# Nanobody mutations at the methylglyoxal synthase interface

The target was bacterial methylglyoxal synthase.

Target sequence: MKILIVTHDEVKPWQVKKLRRLFEPEEIKAVFSSSSSGVSTDIIEDQILQGGAVAFTHPDKDWLGVAVAVLNTAMSGKGMVLAFSGKKIIKITNGVISKH

Starting nanobody, numbered sequentially along the chain: QVQLQESGGGLVQAGGSLRLSCVASGRISSSNVMVWFRQAPGKERKFVAAIDSRGTLYAESVKGRFTISRDNAKNTVHLQMNSLKPEDTAVYYCHSFDPDYFESYWGKGTQVTVSS

All structures and binding effects described here were computed, and none was measured.

## Positions across the three CDRs

Step 1 made the binder mutation S104E in CDR3 and gave a far poorer predicted binder than the starting design, which remained the baseline. S104 had only grazed target L71, and with glutamate there the nanobody could not be placed reliably. A charge beside this hydrophobic target residue was probably unfavorable.

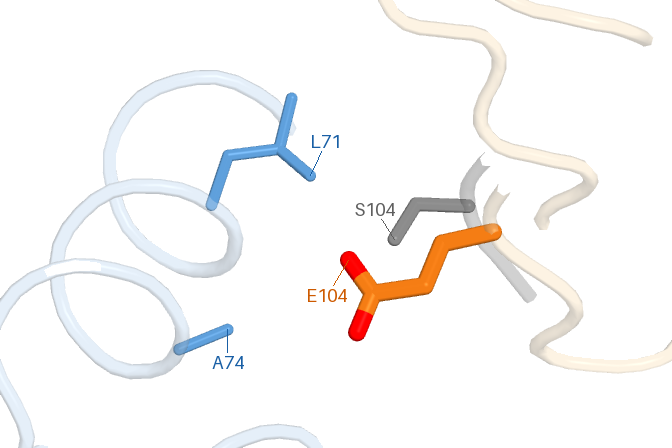
S104E near target L71 and A74, with the old side chain in gray, the new one in orange and target residues in blue. Dashes in these pictures mark polar contacts in a single prediction; only those that persist from model to model count as bonds in the text.

Step 2 combined I28T/S31D/S53G/L57Y across CDR1 and CDR2, and the result was a far poorer predicted binder. Of the replaced residues, only L57 had made steady contact, resting against target T41 and L64. Tyrosine may have been too bulky there, but no dependable complex emerged, and the other mutations could have contributed.

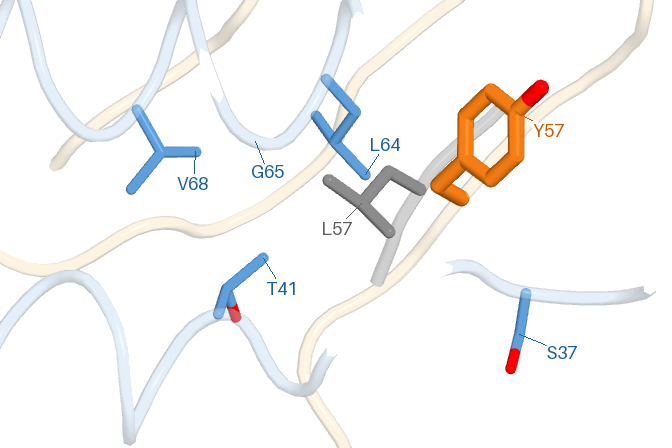
L57Y with target T41, L64 and V68.

In step 3, R54K/T56F/L57F/F102I produced a much poorer predicted binder, with no reliable placement. In the baseline's CDR2, R54 had hydrogen-bonded to the backbone of target D60, T56 had brushed target L64, and L57 had met target T41 and L64. In CDR3, F102 had lain against target W63, V70, I92 and I97. With all of these changed together, no single cause could be assigned.

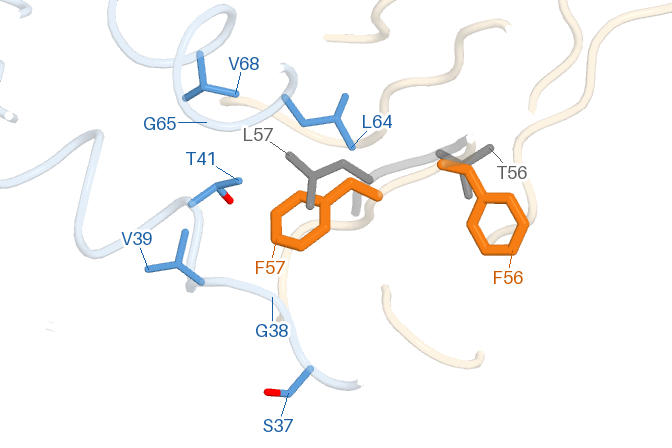
L57F and T56F with target V39, T41, L64 and V68.

Step 4, V33I in CDR1, made a poorer predicted binder. Valine had packed against target L64 and A67, whereas isoleucine kept only L64. The larger side chain apparently fitted this spot less well, despite being more hydrophobic.

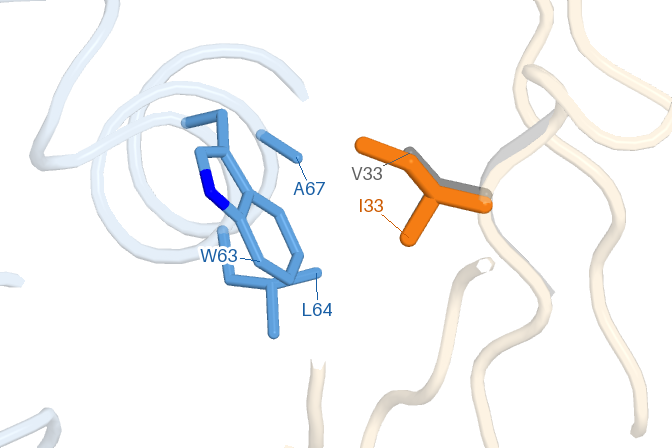
V33I with target W63, L64 and A67.

## CDR2 and the target surface around L64

Y58R, in step 5, yielded a far poorer predicted binder than the baseline, still the starting design. Binder Y58 had made only glancing contact with target T41, and the mutant had no trustworthy pose. So marginal a contact did not explain the size of the loss.

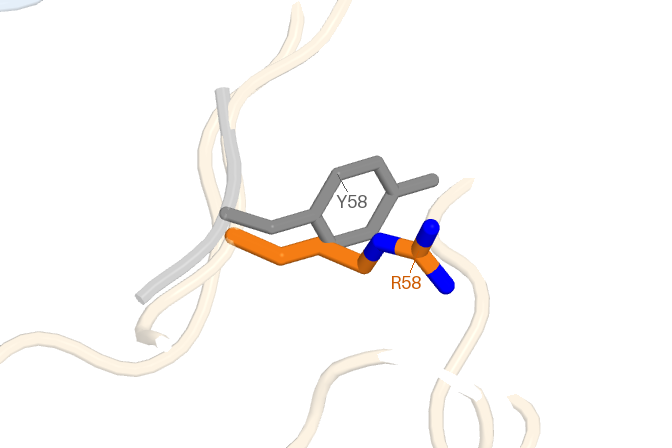
Y58R in CDR2, with no target residue close enough to be drawn.

Step 6 tested L57F alone, and it was a far poorer predicted binder. The leucine had fitted against target T41 and L64, while phenylalanine left the binding mode unresolved. Since both are hydrophobic, shape or size was the likely problem. This mutation could have been enough to account for step 3.

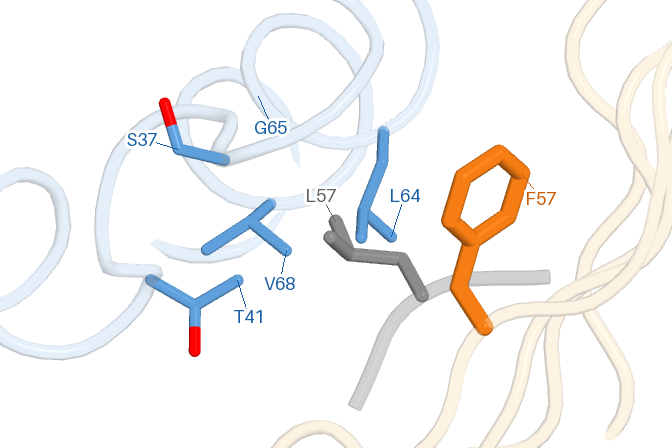
L57F with target T41, L64, G65 and V68.

With A50Y in step 7, the nanobody became a much poorer predicted binder. The small alanine had just reached target L64, and no convincing complex formed with tyrosine. There was probably too little room for an aromatic ring.

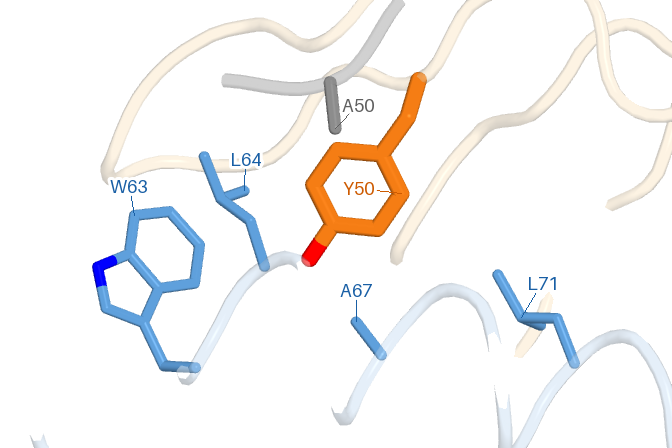
A50Y with target W63, L64, A67 and L71.

Step 8 introduced Y58W and gave a far poorer predicted binder, with no dependable pose. Keeping an aromatic ring was thus not enough to replace the tyrosine. Its faint contact with target T41 offered no explanation, though Y58 may have supported the binder's own local structure.

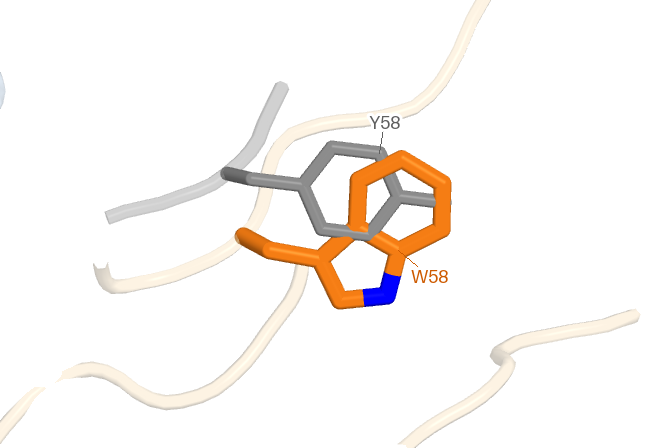
Y58W in CDR2, with no target residue within drawing range.

R54S, in step 9, was about as good a predicted binder as the baseline and was not carried forward. Serine lost the hydrogen bond to the backbone of target D60 and made no steady contact of its own. Elsewhere, binder V33 gained target W63 and binder F97 gained target V66, while binder F102 lost target V70. The hydrogen bond appeared dispensable, or the new packing offset its loss.

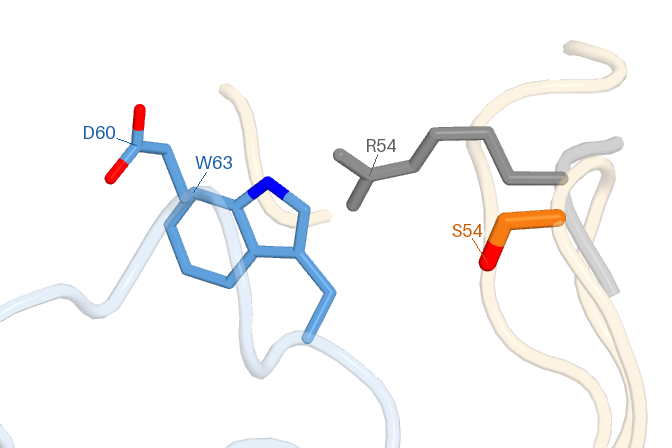
R54S with target D60 and W63.

Step 10 placed R54E at the same position, making a far poorer predicted binder that could not be positioned with confidence. Serine had given up the same hydrogen bond at no evident cost, so the likelier cause was repulsion between the new glutamate and target D60.

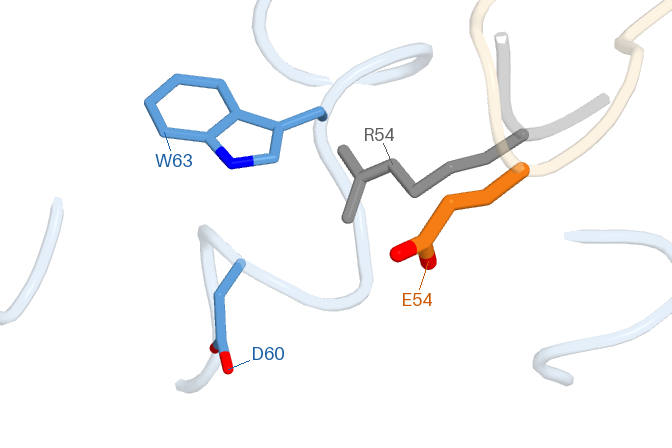
R54E with target D60 and W63.

A much poorer predicted binder came from D52S in step 11. The aspartate had packed against target L64, and the serine variant had no reliable pose. Serine may have been too short to preserve that contact, or the aspartate may have helped hold CDR2 in shape.

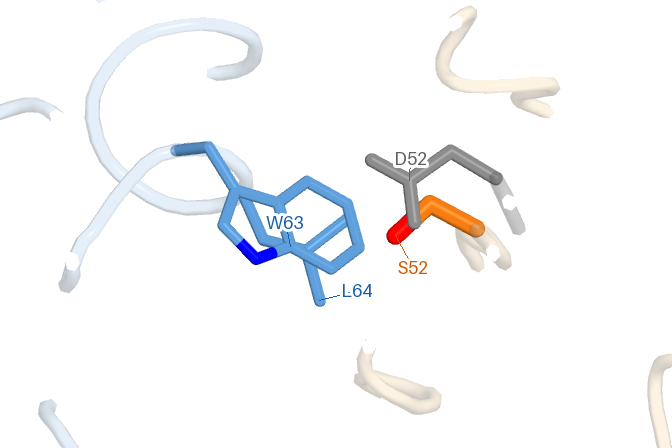
D52S with target W63 and L64.

Step 12, G55V, resulted in a far poorer predicted binder. The glycine had only skimmed target L64, and valine left the complex uncertain. Glycine often adopts turn conformations that a β-branched residue resists, so loop strain was a plausible cause.

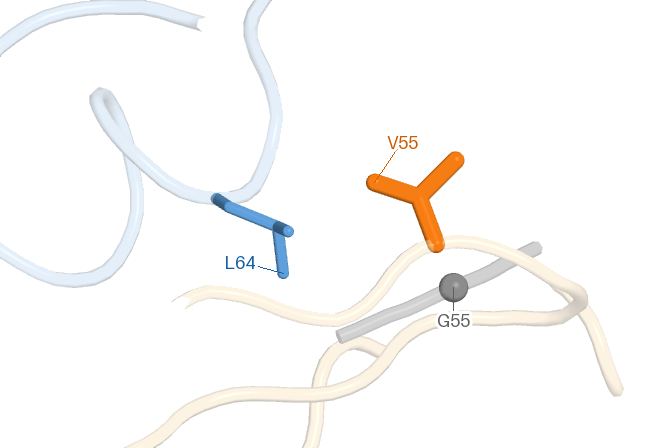
G55V beside target L64.

In step 13, D52S/R54S/L57H/F102L made a far poorer predicted binder, with no credible placement. The set altered CDR2's contacts with target T41, D60 and L64, as well as the CDR3 ring that met target W63, V70, I92 and I97. D52S had been damaging alone, so the result said little about L57H or F102L.

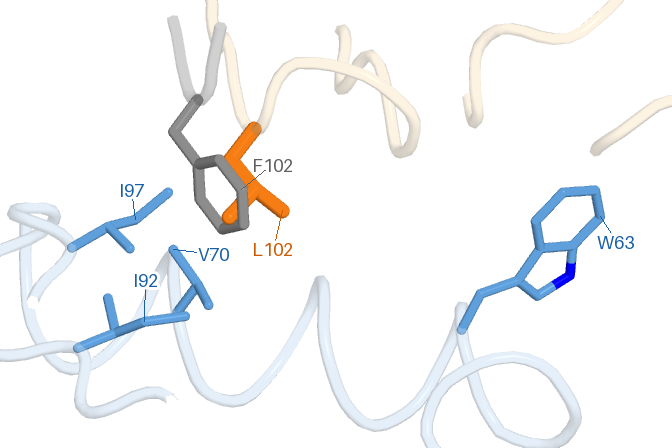
F102L with target W63, V70, I92 and I97.

Step 14, G55S, resulted in a better predicted binder, which became the baseline. Like glycine, serine only skimmed target L64. The differences lay elsewhere: binder V33 gained target W63, framework W106 gained target A74, and binder F102 lost target V70. Local contacts did not explain the gain, although a small, unbranched residue may have suited a turn that valine could not.

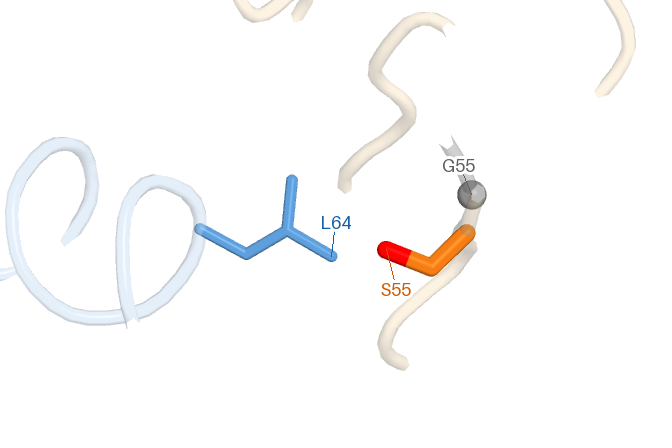
G55S beside target L64.

## CDR3 and neighboring loops around target W63 and L71

Step 15 added S104L and produced a far better predicted binder, which was kept as the baseline. Where serine had hardly reached target V70 and L71, leucine packed against both. Together with the glutamate result in step 1, this suggested that the position needed a nonpolar side chain long enough to cover that face of the target helix.

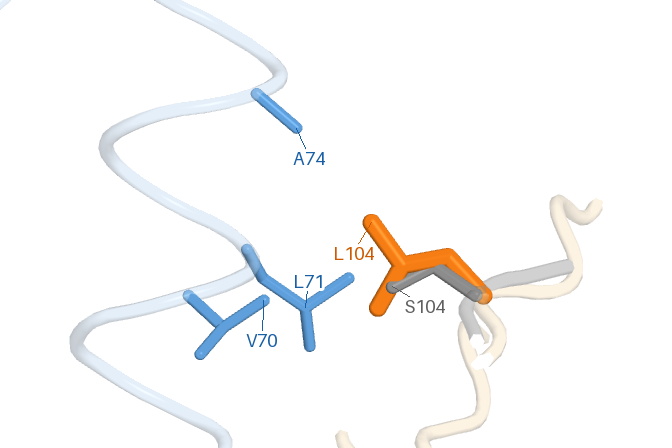
S104L with target V70, L71 and A74.

I51M/T56D/H95A/F102L, in step 16, gave a far poorer predicted binder and was discarded. Binder positions 51 and 56 in CDR2 still only brushed target L64, and position 95 in CDR3 still met target L71. Binder L102 retained target W63, I90 and I97 but lost I92. The smaller CDR3 side chains may have packed less fully, although the CDR2 mutations could also have mattered.

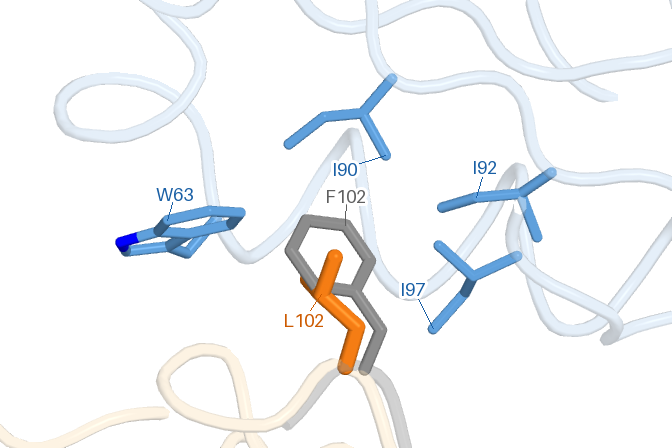
F102L with target W63, I90, I92 and I97.

Step 17 combined V35I/S55G/F97M/F102W into a better predicted binder, and this new baseline had glycine back at position 55, still scarcely touching target L64. In CDR1, I35 reached target V68 as well as L71. In CDR3, M97 kept the phenylalanine's contacts with target W63, V66, A67 and V70. Binder W102 retained target W63, I92 and I97, lost I90, and added V66, V70 and A83, while binder L104 gained target G95. Broader hydrophobic coverage probably helped, but no mutation could be credited alone.

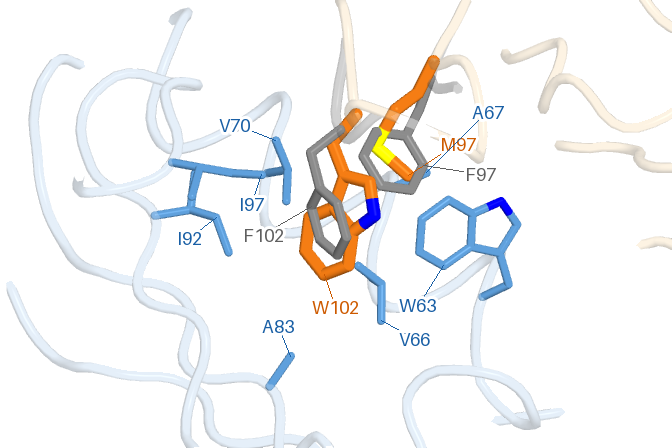
F102W and F97M with target W63, V66, A67, V70, A83, I92 and I97.

With I51G/L57I/D98E/W102I in step 18, the design was a far poorer predicted binder, and the baseline stood. Binder I102 only grazed target I97, giving up the tryptophan's broad packing. Binder I57 kept target T41 and L64, and binder positions 51 and 98 remained marginal. Framework F37 and F47 gained packing against target N72 and E45, respectively, but binder I35 lost target V68, and framework K46 lost its salt bridge to target D42 and its packing against target E45. The loss at position 102 was a plausible contributor, though it was not isolated.

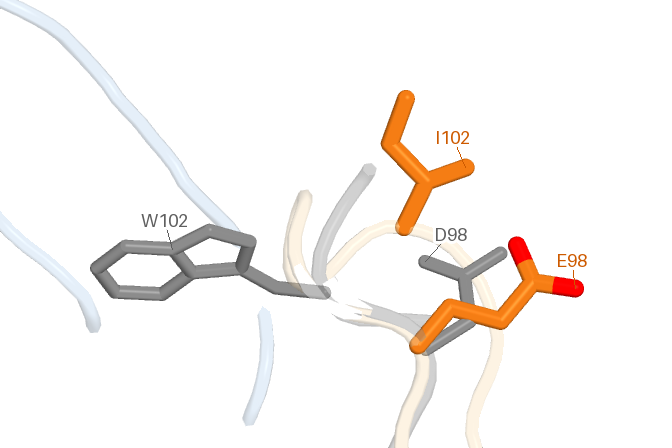
W102I and D98E, with the old binder laid onto the new pose and no target residue close enough to be drawn.

Step 19 tested W102K alone, which made a poorer predicted binder and was not kept. Lysine formed no steady contact with the target, presumably because its charged tip did not suit the nonpolar patch that tryptophan had covered. Binder Y101 picked up target W63 and V66, perhaps compensating in part. Binder I35 traded target V68 for A67, and binder L104 lost target V70.

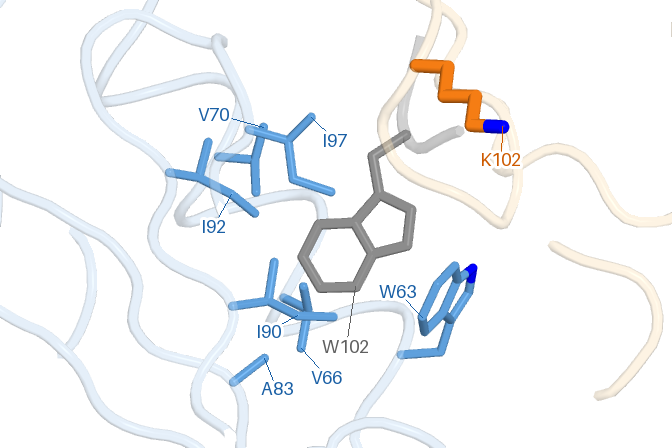
W102K with target W63, V66, V70, A83, I90, I92 and I97.

## The interface as a whole

The best design came from step 17 and carried V35I/F97M/F102W/S104L relative to the start. It was a far better predicted binder than the starting nanobody, with a confidently modelled interface.

Final sequence: QVQLQESGGGLVQAGGSLRLSCVASGRISSSNVMIWFRQAPGKERKFVAAIDSRGTLYAESVKGRFTISRDNAKNTVHLQMNSLKPEDTAVYYCHSMDPDYWELYWGKGTQVTVSS

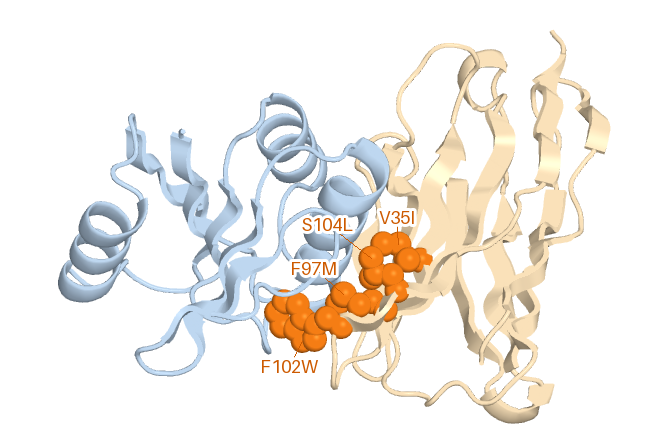
The final complex, with the target in pale blue, the binder in pale orange and the side chains of V35I/F97M/F102W/S104L as orange spheres.

The predictions favored hydrophobic coverage of the target helix from W63 to M75 and of nearby target A83, I92 and I97. The clearest single gain was leucine at binder position 104, against target V70 and L71. A large aromatic residue was preferred at binder position 102, while I35 and M97 were supported only as part of a combination. Framework F37, R45, F47 and W106 extended the modelled packing, and framework K46 formed salt bridges with target D42 and E45, though none of these was varied.

Around target L64, the predictions favored keeping binder V33, A50, D52, L57 and Y58, with glycine or serine at 55 and arginine or serine at 54. They argued against aromatic bulk at binder positions 50 and 57, valine at 55, negative charge at 54 or 104, and lysine at 102.